# Swapping side chains in a thioesterase minibinder

The target is a thioesterase from Alphaproteobacteria.

Target sequence: MSSNAPMDILQAVVLPEWIDYNGHMNVGYYNVAFDKATDGLFDHLDMGLDYVQRENKSFFTLETHVHYVREVLEGTPLRYTVQLLDFDAKRVHAFFQMFHAEEGYLSATSEQMCVHVDLATRRTAAMPDDLYARVEKLGLAHRDLPWPEQAGRGMKIRRRGAAA

Starting binder sequence: SSLRRRRRYFFRVDLVDEDGNEFDLYVFFSDDDDLEEVEEKLNQLFAKHGNVSEEQREYAYSQAEFHLKILREYL

Predicted complex (target, then binder):
């Protein structure tokens, strides 16, 4: 069944240790904050730490793209959502959003590519059939959602024709 | 911290200190960091955290090598 919105997967608070000397969230800590949302998704799909311990298999994050939209302050309540953008036998492509939970504005986004690995062979490996089915169910539920504007974009200086 | 590079990578290592407390370390690196540079970042994190056994350090180094191998194959 299709979902009509990205999935809520984490509520949190901006921690004091995330704040730089300017009183703004340090850009490096956005990845730590979003990693907690990734744990939420992984727990939901039973592909997190319990899965690692049980199966000796894991997911490595290969690439992240964080977009900073609007700053948040220490103590701000946060609401995270996730939508799956794509998946295959080995990989999960997910898009996370971080909102100010009370004011409702979008603070940041994190687009992530993760790959399934076998810890014994130390190679990428296809997901077991039961895990793949859980990922597929969520991915199909999200497939009709529009991709966010930030998703799939490369970084470049956008120009009308290059000047040499 | 300045974002001068076009892509930034990280991995998390889940560790247990000598008192049995679970903790994690986030290692941030860029396209041009090699394994030795990533291991030095780990050494700085070990020094900051303290109470990290040699066994847990060796595990973390092994995880760094594995993450870099997989990342390089992807790129």
């Amino acid at each position: 069944m299709s979902s009509n919105a990205p999935m809520d997967i984490l509520q949190a608070v901006v921690l004091p240790e995330w704040i730089d000397y300017n009183g703004h969230m340090n850009v490096g800590y956005y990845n730590v904050a979003f990693d907690k949302a990734t744990d939420g998704l992984f727990d939901h799909l039973d592909m997190g730490l319990d899965y690692v311990q049980r199966e000796n298999k894991s997911f490595f994050t290969l690439e992240t793209h964080v977009h900073y939209v609007r700053e948040v302050l220490e103590g701000t309540p946060l609401r995270y959502t996730v939508q799956l953008l794509d998946f295959d036998a080995k990989r999960v492509h997910a898009f996370f959003q971080m909102f100010h939970a009370e004011e409702g504005y979008l603070s940041a986004t994190s687009e992530q590519m993760c790959v399934h690995v076998d810890l014994a062979t130390r190679r990428t490996a296809a997901m077991p059939d039961d895990l793949y089915a859980r990922v597929e169910k969520l991915g199909l539920a999200h497939r009709d959602l529009p991709w966010p504007e930030q998703a799939g974009r490369g970084m470049k200086i956008r120009r009308r024709g290059a000047a040499a | 911290s300045s974002l001068r590079r076009r892509r930034r990578y990280f991995f998390r290592v889940d560790l247990v200190d000598e008192d049995g407390n679970e903790f994690d370390l986030y290692v941030f690196f860029s396209d041009d960091d090699d394994l030795e540079e990533v291991e030095e970042k780990l050494n700085q994190l070990f020094a900051k955290h303290g109470n990290v056994s040699e066994e847990q350090r060796e595990y973390a180094y092994s995880q760094a090598e594995f993450h870099l191998k997989i990342l390089r194959e992807y790129l």

All structures and binding outcomes here are predicted by computation; none is measured.

## Trial 1

The binder's Phe28, on its second strand, rests against the target's Asn31 and Val32. What is your call on Phe28 to Leu: keep, cut, or indifferent?

Cut; predicted binding worsens, and the starting design remains the incumbent, the best so far. Leu28 makes no lasting contact with the target, probably because it lacks the ring's reach. A new hydrogen bond from the binder's His67 to the backbone of the target's Thr61 does not make up the difference.

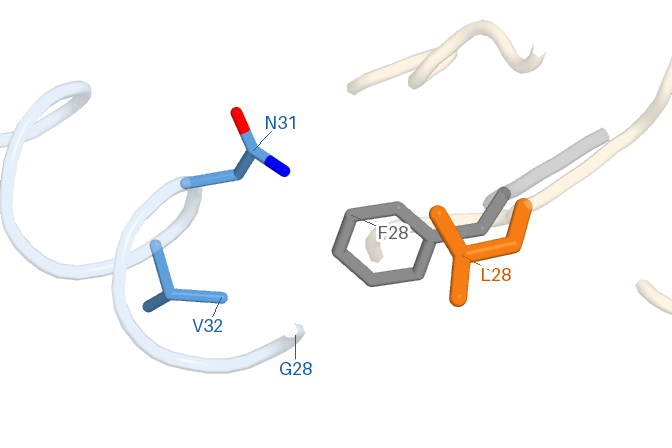
Phe28 to Leu, with the old side chain in gray, the new one in orange, and the target's Gly28, Asn31 and Val32 in blue. Each close-up shows one of several predicted models, with close polar atoms joined by dashes; some don't hold up in repeat predictions, and the text doesn't count them.

## Trial 2

On the binder's first strand, Tyr9 grazes the target's Leu62, while Arg12 forms salt bridges with the target's Asp35 and Asp39, close to the like charge of its Lys36. What's the verdict on Tyr9 to Val together with Arg12 to Glu?

Unfavorable: predicted binding is weaker, and both swaps are dropped. The variant cannot be placed reliably on the target. Glutamate would face two aspartates, so repulsion is plausible, but this trial cannot separate that from the loss of the tyrosine ring.

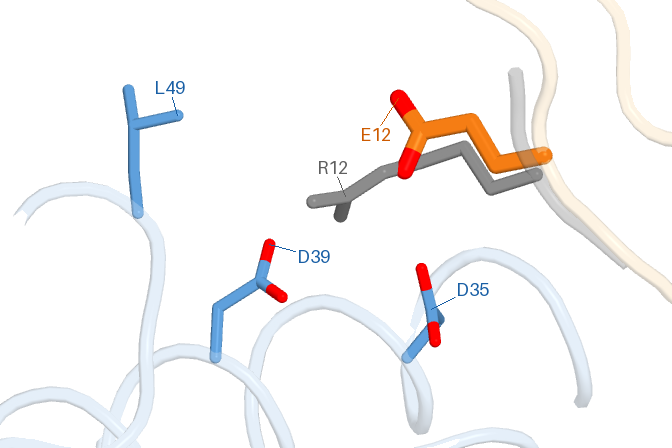
Arg12 to Glu beside the target's Asp35, Asp39 and Leu49.

## Trial 3

Phe66, on the binder's second helix, nestles among the target's Phe60, Val117, Leu119 and Arg122. How do you rate Phe66 to Tyr: helps, hurts, or neutral?

It hurts predicted binding badly, and the incumbent stays. No trustworthy bound arrangement emerges. Tyrosine adds only a hydroxyl, which suggests that this largely greasy patch either lacks room for it or cannot repay the cost of taking it out of water.

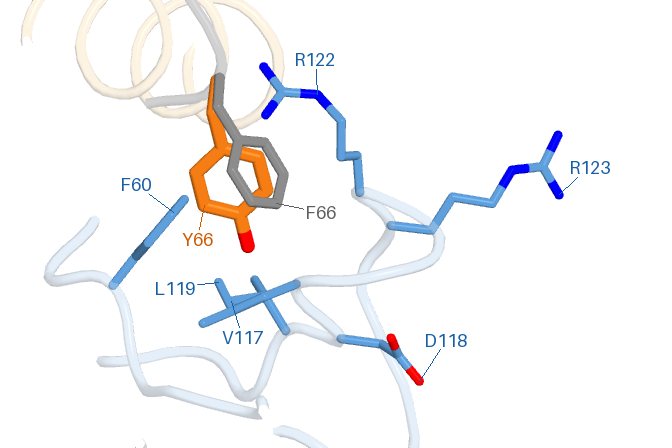
Phe66 to Tyr, laid onto the earlier design's pose, among the target's Phe60, Val117, Leu119 and Arg122.

## Trial 4

His67, on the binder's second helix, leans on the target's Phe60. Judge the His67 to Ile variant: does predicted binding drop?

Yes, it drops in the model, so histidine stays. Ile67 still meets Phe60, while the binder's Phe28 loses touch with the target's Val32. These contacts do not clearly explain the result, though histidine's shape or polarity may suit the site better than a branched hydrocarbon.

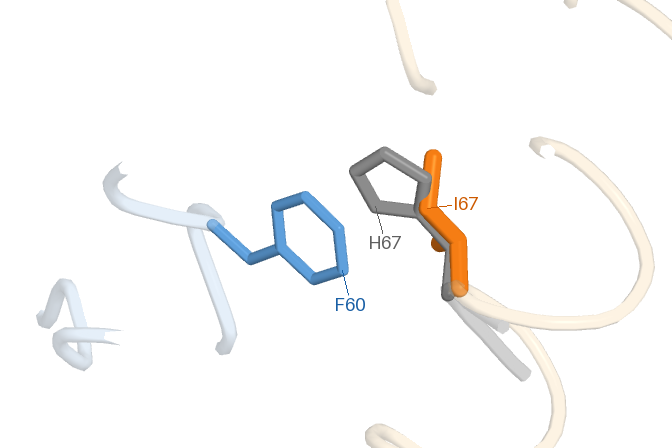
His67 to Ile next to the target's Phe60.

## Trial 5

Arg8, on the binder's first strand, has no persistent contact with the target. True or false: is Arg8 to Val predicted to weaken binding?

False; computed binding barely shifts, and the incumbent keeps Arg8. Valine finds no lasting partner either, so the side chain here appears to contribute little.

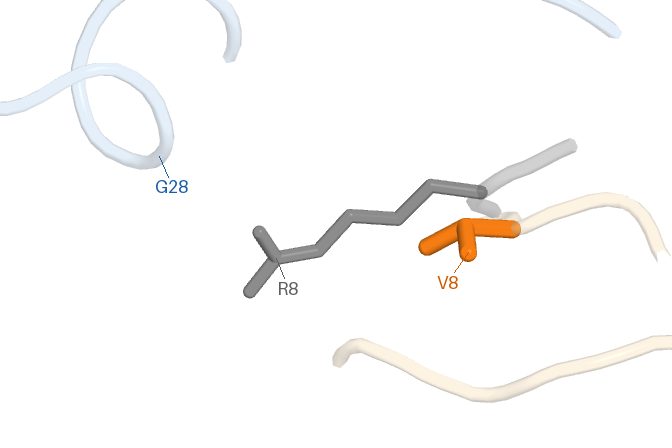
Arg8 to Val near the target's Gly28.

## Trial 6

The binder's Arg12 pairs with the target's Asp35 and Asp39, and the binder's Phe28 lies against the target's Asn31 and Val32. What is your call on Arg12 to Met with Phe28 to Leu: keep, cut, or indifferent?

Cut both; predicted binding worsens greatly, and the model finds no dependable way to seat the binder. The leucine swap alone costs less in trial 1, which suggests that trading arginine's salt bridges for an uncharged methionine adds to the damage.

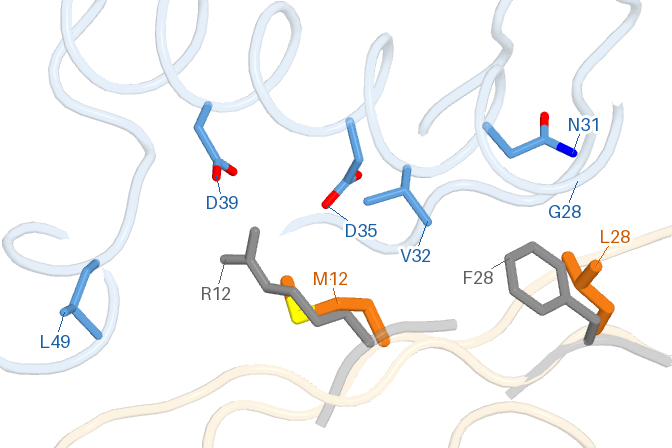
Arg12 to Met and Phe28 to Leu, with the target's Asn31, Val32, Asp35 and Asp39.

## Trial 7

Asp14, on the binder's first strand, only brushes the target's Leu49. What's the verdict on Asp14 to Asn?

Indifferent: no real change in predicted binding, and the incumbent stands. Asn14 has no stable target contact. Elsewhere, the binder's Arg5 gains a hydrogen bond to the backbone of the target's Met155, and the binder's Ser62 loses one to the target's Arg122. The charge at position 14 seems to matter little.

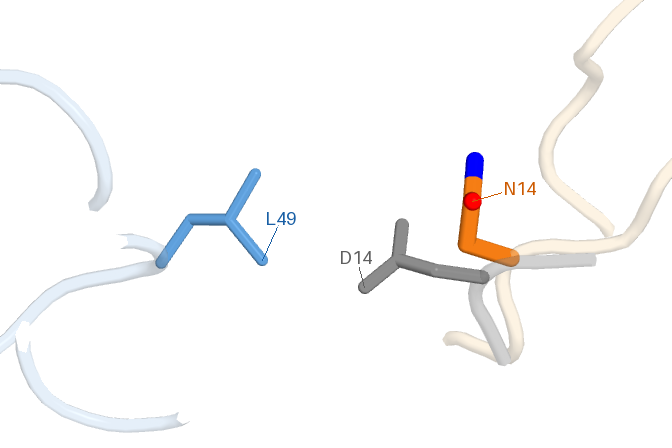
Asp14 to Asn beside the target's Leu49.

## Trial 8

The binder's Tyr9 skims the target's Leu62, and Asp24, on the binder's second strand, forms a salt bridge with the target's Lys36. How do you rate Tyr9 to Phe plus Asp24 to Glu: helps, hurts, or neutral?

The pair helps predicted binding, and both swaps enter the incumbent. Phe9 still only skims Leu62. Glu24 keeps the bridge to Lys36 but comes near the like charge of the target's Asp39, and the binder's Phe28 slips off the target's Val32. These contacts do not explain the gain. A longer acid might reach the lysine more comfortably, but neither swap can be credited alone.

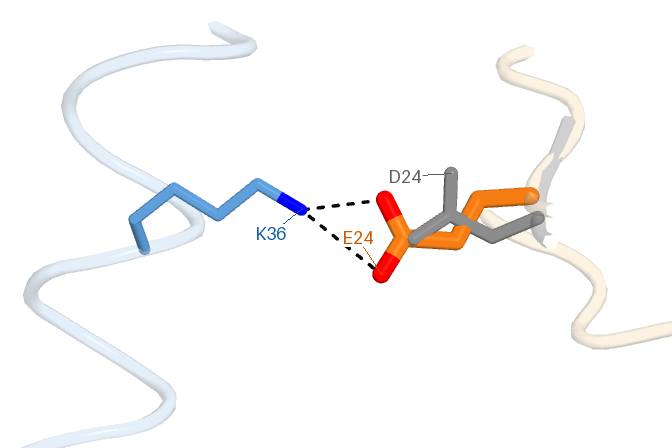
Asp24 to Glu with the target's Lys36.

## Trial 9

Lys69, on the binder's second helix, donates a hydrogen bond to the backbone of the target's Arg122. Judge the Lys69 to Phe variant: does predicted binding drop?

Yes, the computed drop is steep, and lysine stays. The variant's position on the target becomes uncertain. Phenylalanine's side chain cannot donate that hydrogen bond, and its rigid ring may fit poorly where a flexible chain lies.

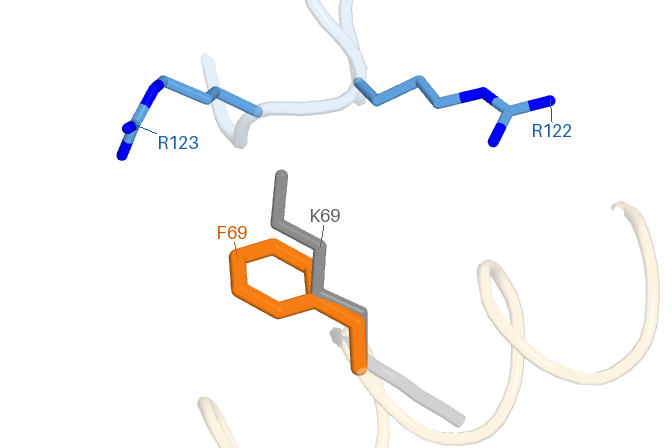
Lys69 to Phe alongside the target's Arg122 and Arg123.

## Trial 10

Phe10, on the binder's first strand, sits against the target's Asn31. True or false: is Phe10 to Glu expected to make a weaker binder?

True; predicted binding becomes far weaker, and the swap is discarded. No reliable complex is found. The likely cost is twofold: a broad packing surface disappears, and a negative charge arrives near the target's Asp35.

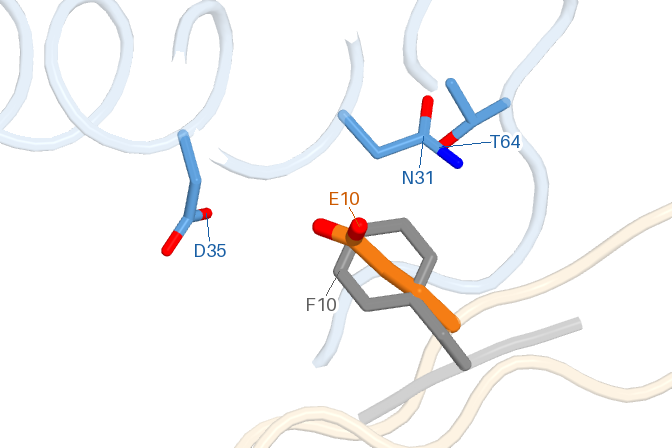
Phe10 to Glu among the target's Asn31, Asp35 and Thr64.

## Trial 11

The binder's Phe66 touches the target's Phe60, Val117, Leu119 and Arg122. What is your call on Phe66 to Met: keep, cut, or indifferent?

Indifferent; predicted binding is flat, so the incumbent retains Phe66. Methionine reaches the same target residues except Val117. Set beside the tyrosine of trial 3, this suggests that the patch needs a nonpolar side chain that fits, with or without a ring.

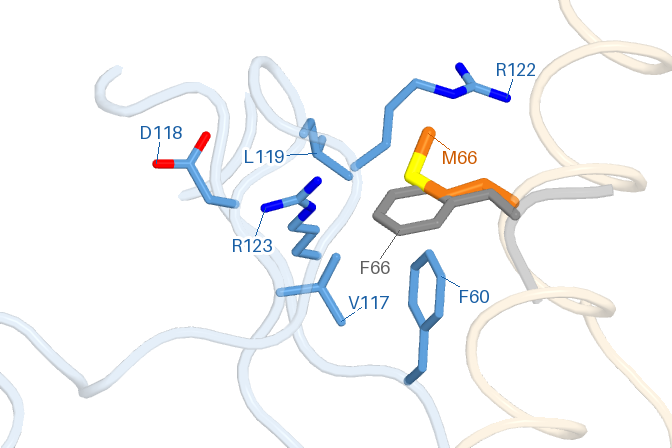
Phe66 to Met among the target's Phe60, Val117, Leu119 and Arg122.

## Trial 12

In the incumbent, Arg5 on the first strand hydrogen-bonds to the backbone of the target's Met155. What's the verdict on Arg5 to Tyr?

Favorable: predicted binding is stronger, and Tyr5 is carried forward. The tyrosine itself holds no steady contact in this model, but its neighbors gain some. The binder's Arg7 now lies against the target's Glu63 and His65, and the binder's Arg8 bonds backbone to backbone with the target's Thr64. Tyrosine favors strand geometry, so it may help this segment line up along the target's strand.

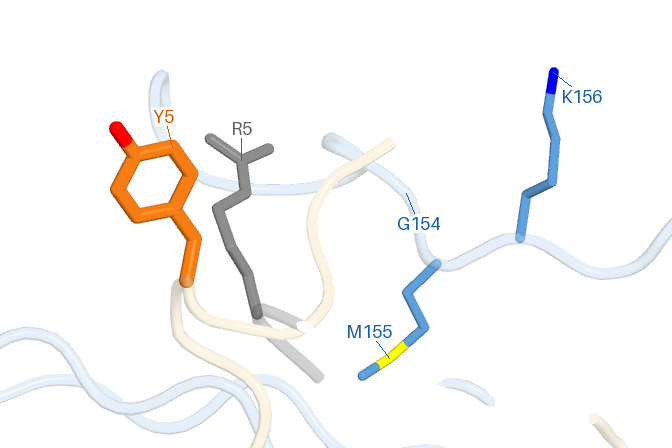
Arg5 to Tyr near the target's Gly154, Met155 and Lys156.

## Trial 13

Arg6, on the binder's first strand, makes only glancing contact with the target's Thr64, His65 and Val66. How do you rate Arg6 to Gln: helps, hurts, or neutral?

It helps modelled binding, and Gln6 joins the incumbent. Its backbone hydrogen-bonds with that of the target's Val66, and it both rests on and hydrogen-bonds to the target's Tyr68. A shorter, neutral side chain probably lets the two strands draw together and extend their pairing.

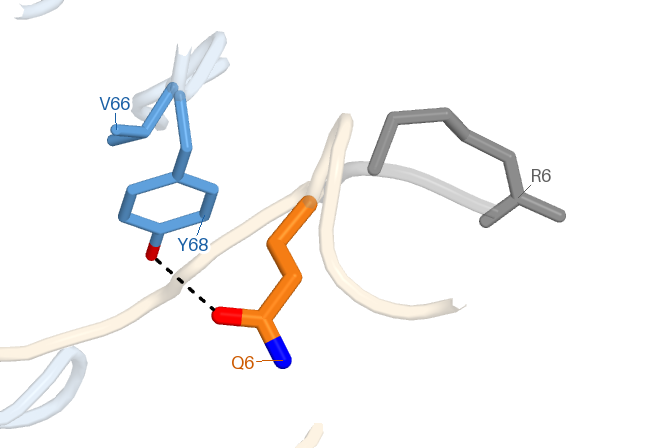
Arg6 to Gln with the target's Val66 and Tyr68.

## Trial 14

Arg4, in the loop before the binder's first strand, shares a backbone hydrogen bond with the target's Tyr68, and the binder's His67 touches the target's Phe60. Judge the variant with Arg4 to Lys and His67 to Phe: does predicted binding drop?

Yes, it falls sharply in the model, and neither swap is kept. Phe67 touches the target's Leu62 as well as Phe60, but Lys4 has no lasting contact, and the binder's Gln6 loses its hold on the target's Val66 and Tyr68. The strand pairing seems to fray, though this trial alone cannot say which swap is responsible.

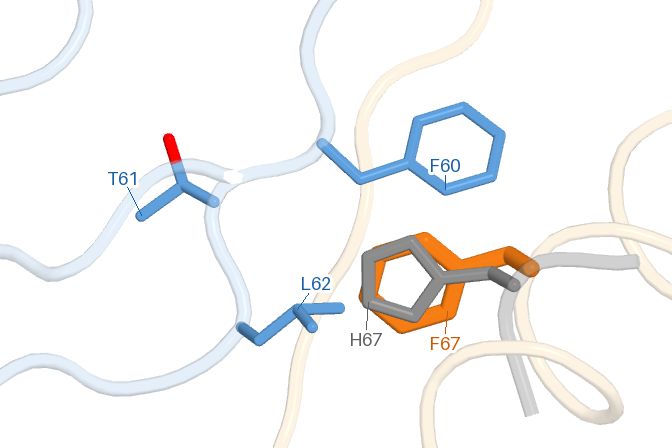
His67 to Phe beside the target's Phe60, Thr61 and Leu62.

## Trial 15

The binder's Glu24 bridges to the target's Lys36 near its Asp39, while the binder's Phe66 covers the target's Phe60, Val117, Leu119 and Arg122. True or false: is Glu24 to Asp with Phe66 to Asp predicted to weaken binding?

True; computed binding is much weaker, and the incumbent stands. Asp24 keeps the Lys36 bridge. Asp66 still touches Phe60 and forms a salt bridge with Arg122, but abandons Val117 and Leu119. The binder's Glu65 also bridges to the target's Arg122, and the binder's His67 bonds to the target's Thr61 backbone. Meanwhile, the binder's Ser62 loses its backbone bond to Arg122, and its Ile70 leaves the target's Leu62. The new polar contacts probably cannot replace the lost nonpolar packing, although neither swap is tested alone.

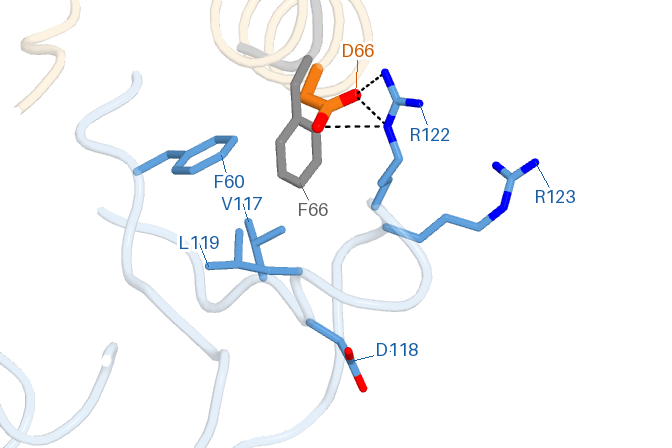
Phe66 to Asp among the target's Phe60, Val117, Leu119 and Arg122.

## Trial 16

The binder's His67 rests on the target's Phe60. What is your call on His67 to Phe by itself: keep, cut, or indifferent?

Cut; predicted binding worsens greatly. Phe67 again reaches both Phe60 and Leu62 of the target, yet the binder's Arg4, Tyr5 and Gln6 lose hydrogen bonds to the target's Tyr68, His65 and Val66, respectively. This swap is therefore enough for a loss like that in trial 14. The larger ring may shift the binder, gaining local contact at the expense of strand pairing.

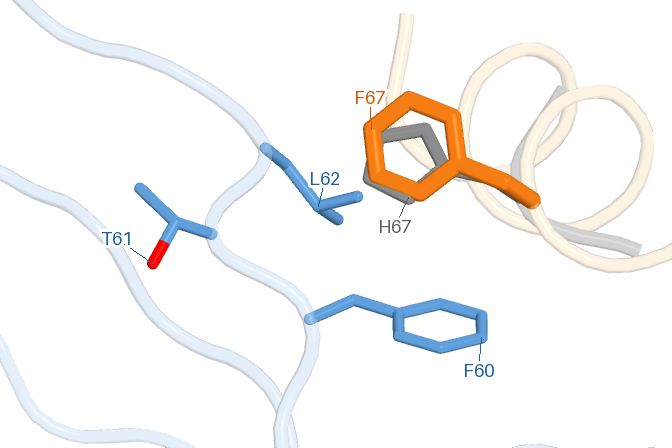
His67 to Phe with the target's Phe60, Thr61 and Leu62.

## Trial 17

In the present incumbent, Asp14 on the first strand has no regular partner on the target. What's the verdict on Asp14 to Asn in this setting?

Indifferent: predicted binding shows no real change, and Asp14 stays. Asparagine is equally unattached, and the binder's Glu24 no longer sits close to the target's Asp39. As in trial 7, position 14 appears peripheral.

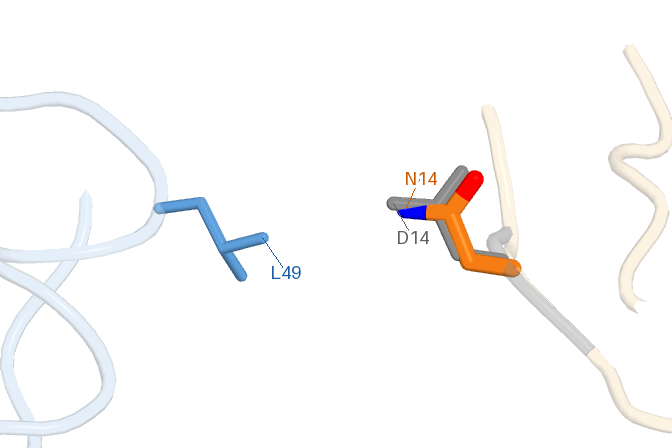
Asp14 to Asn near the target's Leu49.

## Trial 18

Asp31 lies in a binder loop and makes no sustained contact with the target. How do you rate Asp31 to Lys: helps, hurts, or neutral?

Neutral in the prediction, and the incumbent is unchanged. Lys31 does not engage the target either. Even a charge reversal seems to be tolerated this far from the interface.

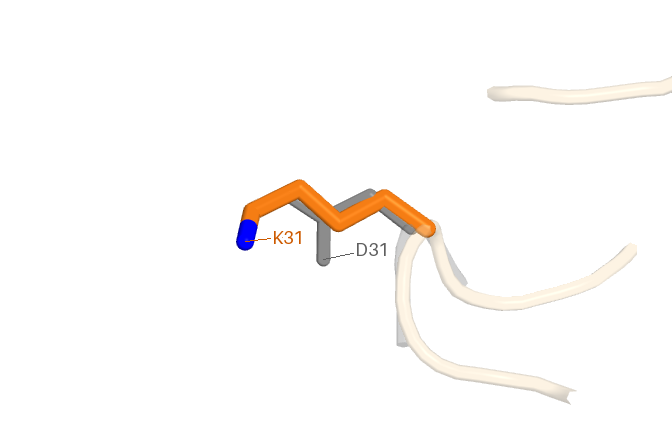
Asp31 to Lys, with no target residue close enough to be drawn.

## Trial 19

Phe9, on the incumbent's first strand, now lies against the target's Glu63. Judge the Phe9 to Val variant: does predicted binding drop?

Yes, the modelled drop is large, and Phe9 stays. Val9 keeps no hold on the target. The binder's Tyr5 also loses its packing and hydrogen bond with the target's His65, and the binder's Arg7 stops resting on the target's Glu63. An aromatic ring at position 9 may brace this stretch of strand in a way that the smaller valine cannot.

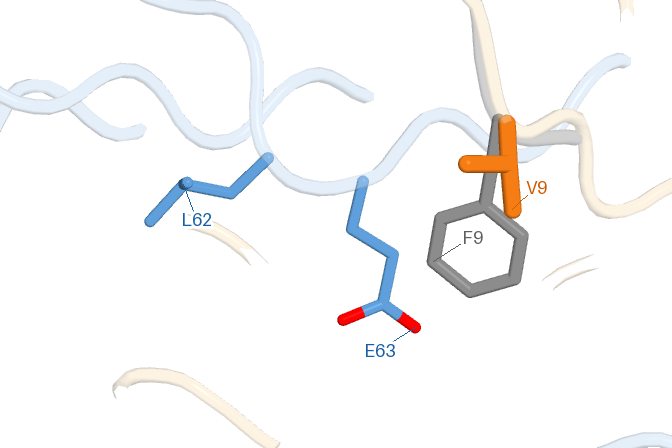
Phe9 to Val beside the target's Leu62 and Glu63.

## The resulting design

The best design overall is the incumbent from trial 13. It carries Arg5 to Tyr, Arg6 to Gln, Tyr9 to Phe and Asp24 to Glu, and is predicted to bind far better than the start.

Final binder sequence: SSLRYQRRFFFRVDLVDEDGNEFELYVFFSDDDDLEEVEEKLNQLFAKHGNVSEEQREYAYSQAEFHLKILREYL

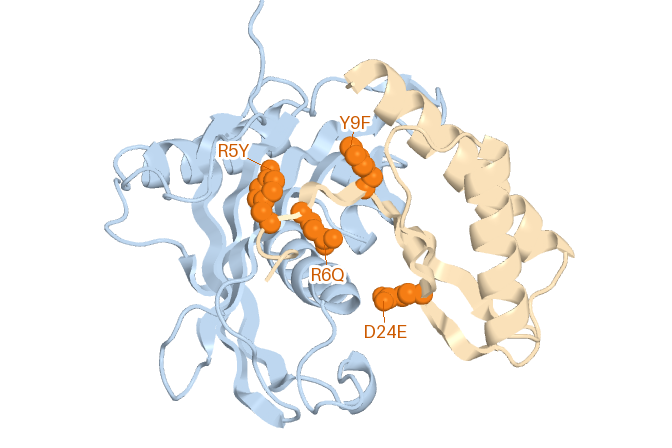
The whole final complex, with the target in pale blue, the binder in pale orange, and the side chains that differ from the start as orange spheres.

## What this target wants from a binder

The predictions favor a binder strand that pairs with the target's strand from Glu63 to Tyr68, through backbone hydrogen bonds at binder positions 4, 6 and 8. Tyrosine at 5 and glutamine at 6 each do better than arginine, and phenylalanine at 9 does far better than valine. The binder's Arg7 adds a salt bridge to the target's Glu63.

Against the target's helix from Asn31 to Asp39, the models favor aromatic packing and matched charges. The binder's Phe10, Tyr26 and Phe28 supply the rings, its Arg12 meets the target's two aspartates, and an acid at binder position 24 meets the target's Lys36. Glutamate at 10 and leucine at 28 fare poorly, as do both double swaps that remove Arg12.

On the binder's second helix, the predictions favor nonpolar phenylalanine or methionine at 66, histidine at 67 and the hydrogen bond donor lysine at 69. The binder's Ser62, Ile70, Leu71 and Tyr74 also line the interface, though no swap tests them. The models argue against a hydroxyl or an acid at 66, isoleucine or phenylalanine at 67, and phenylalanine at 69, even where the newcomer makes extra contacts of its own.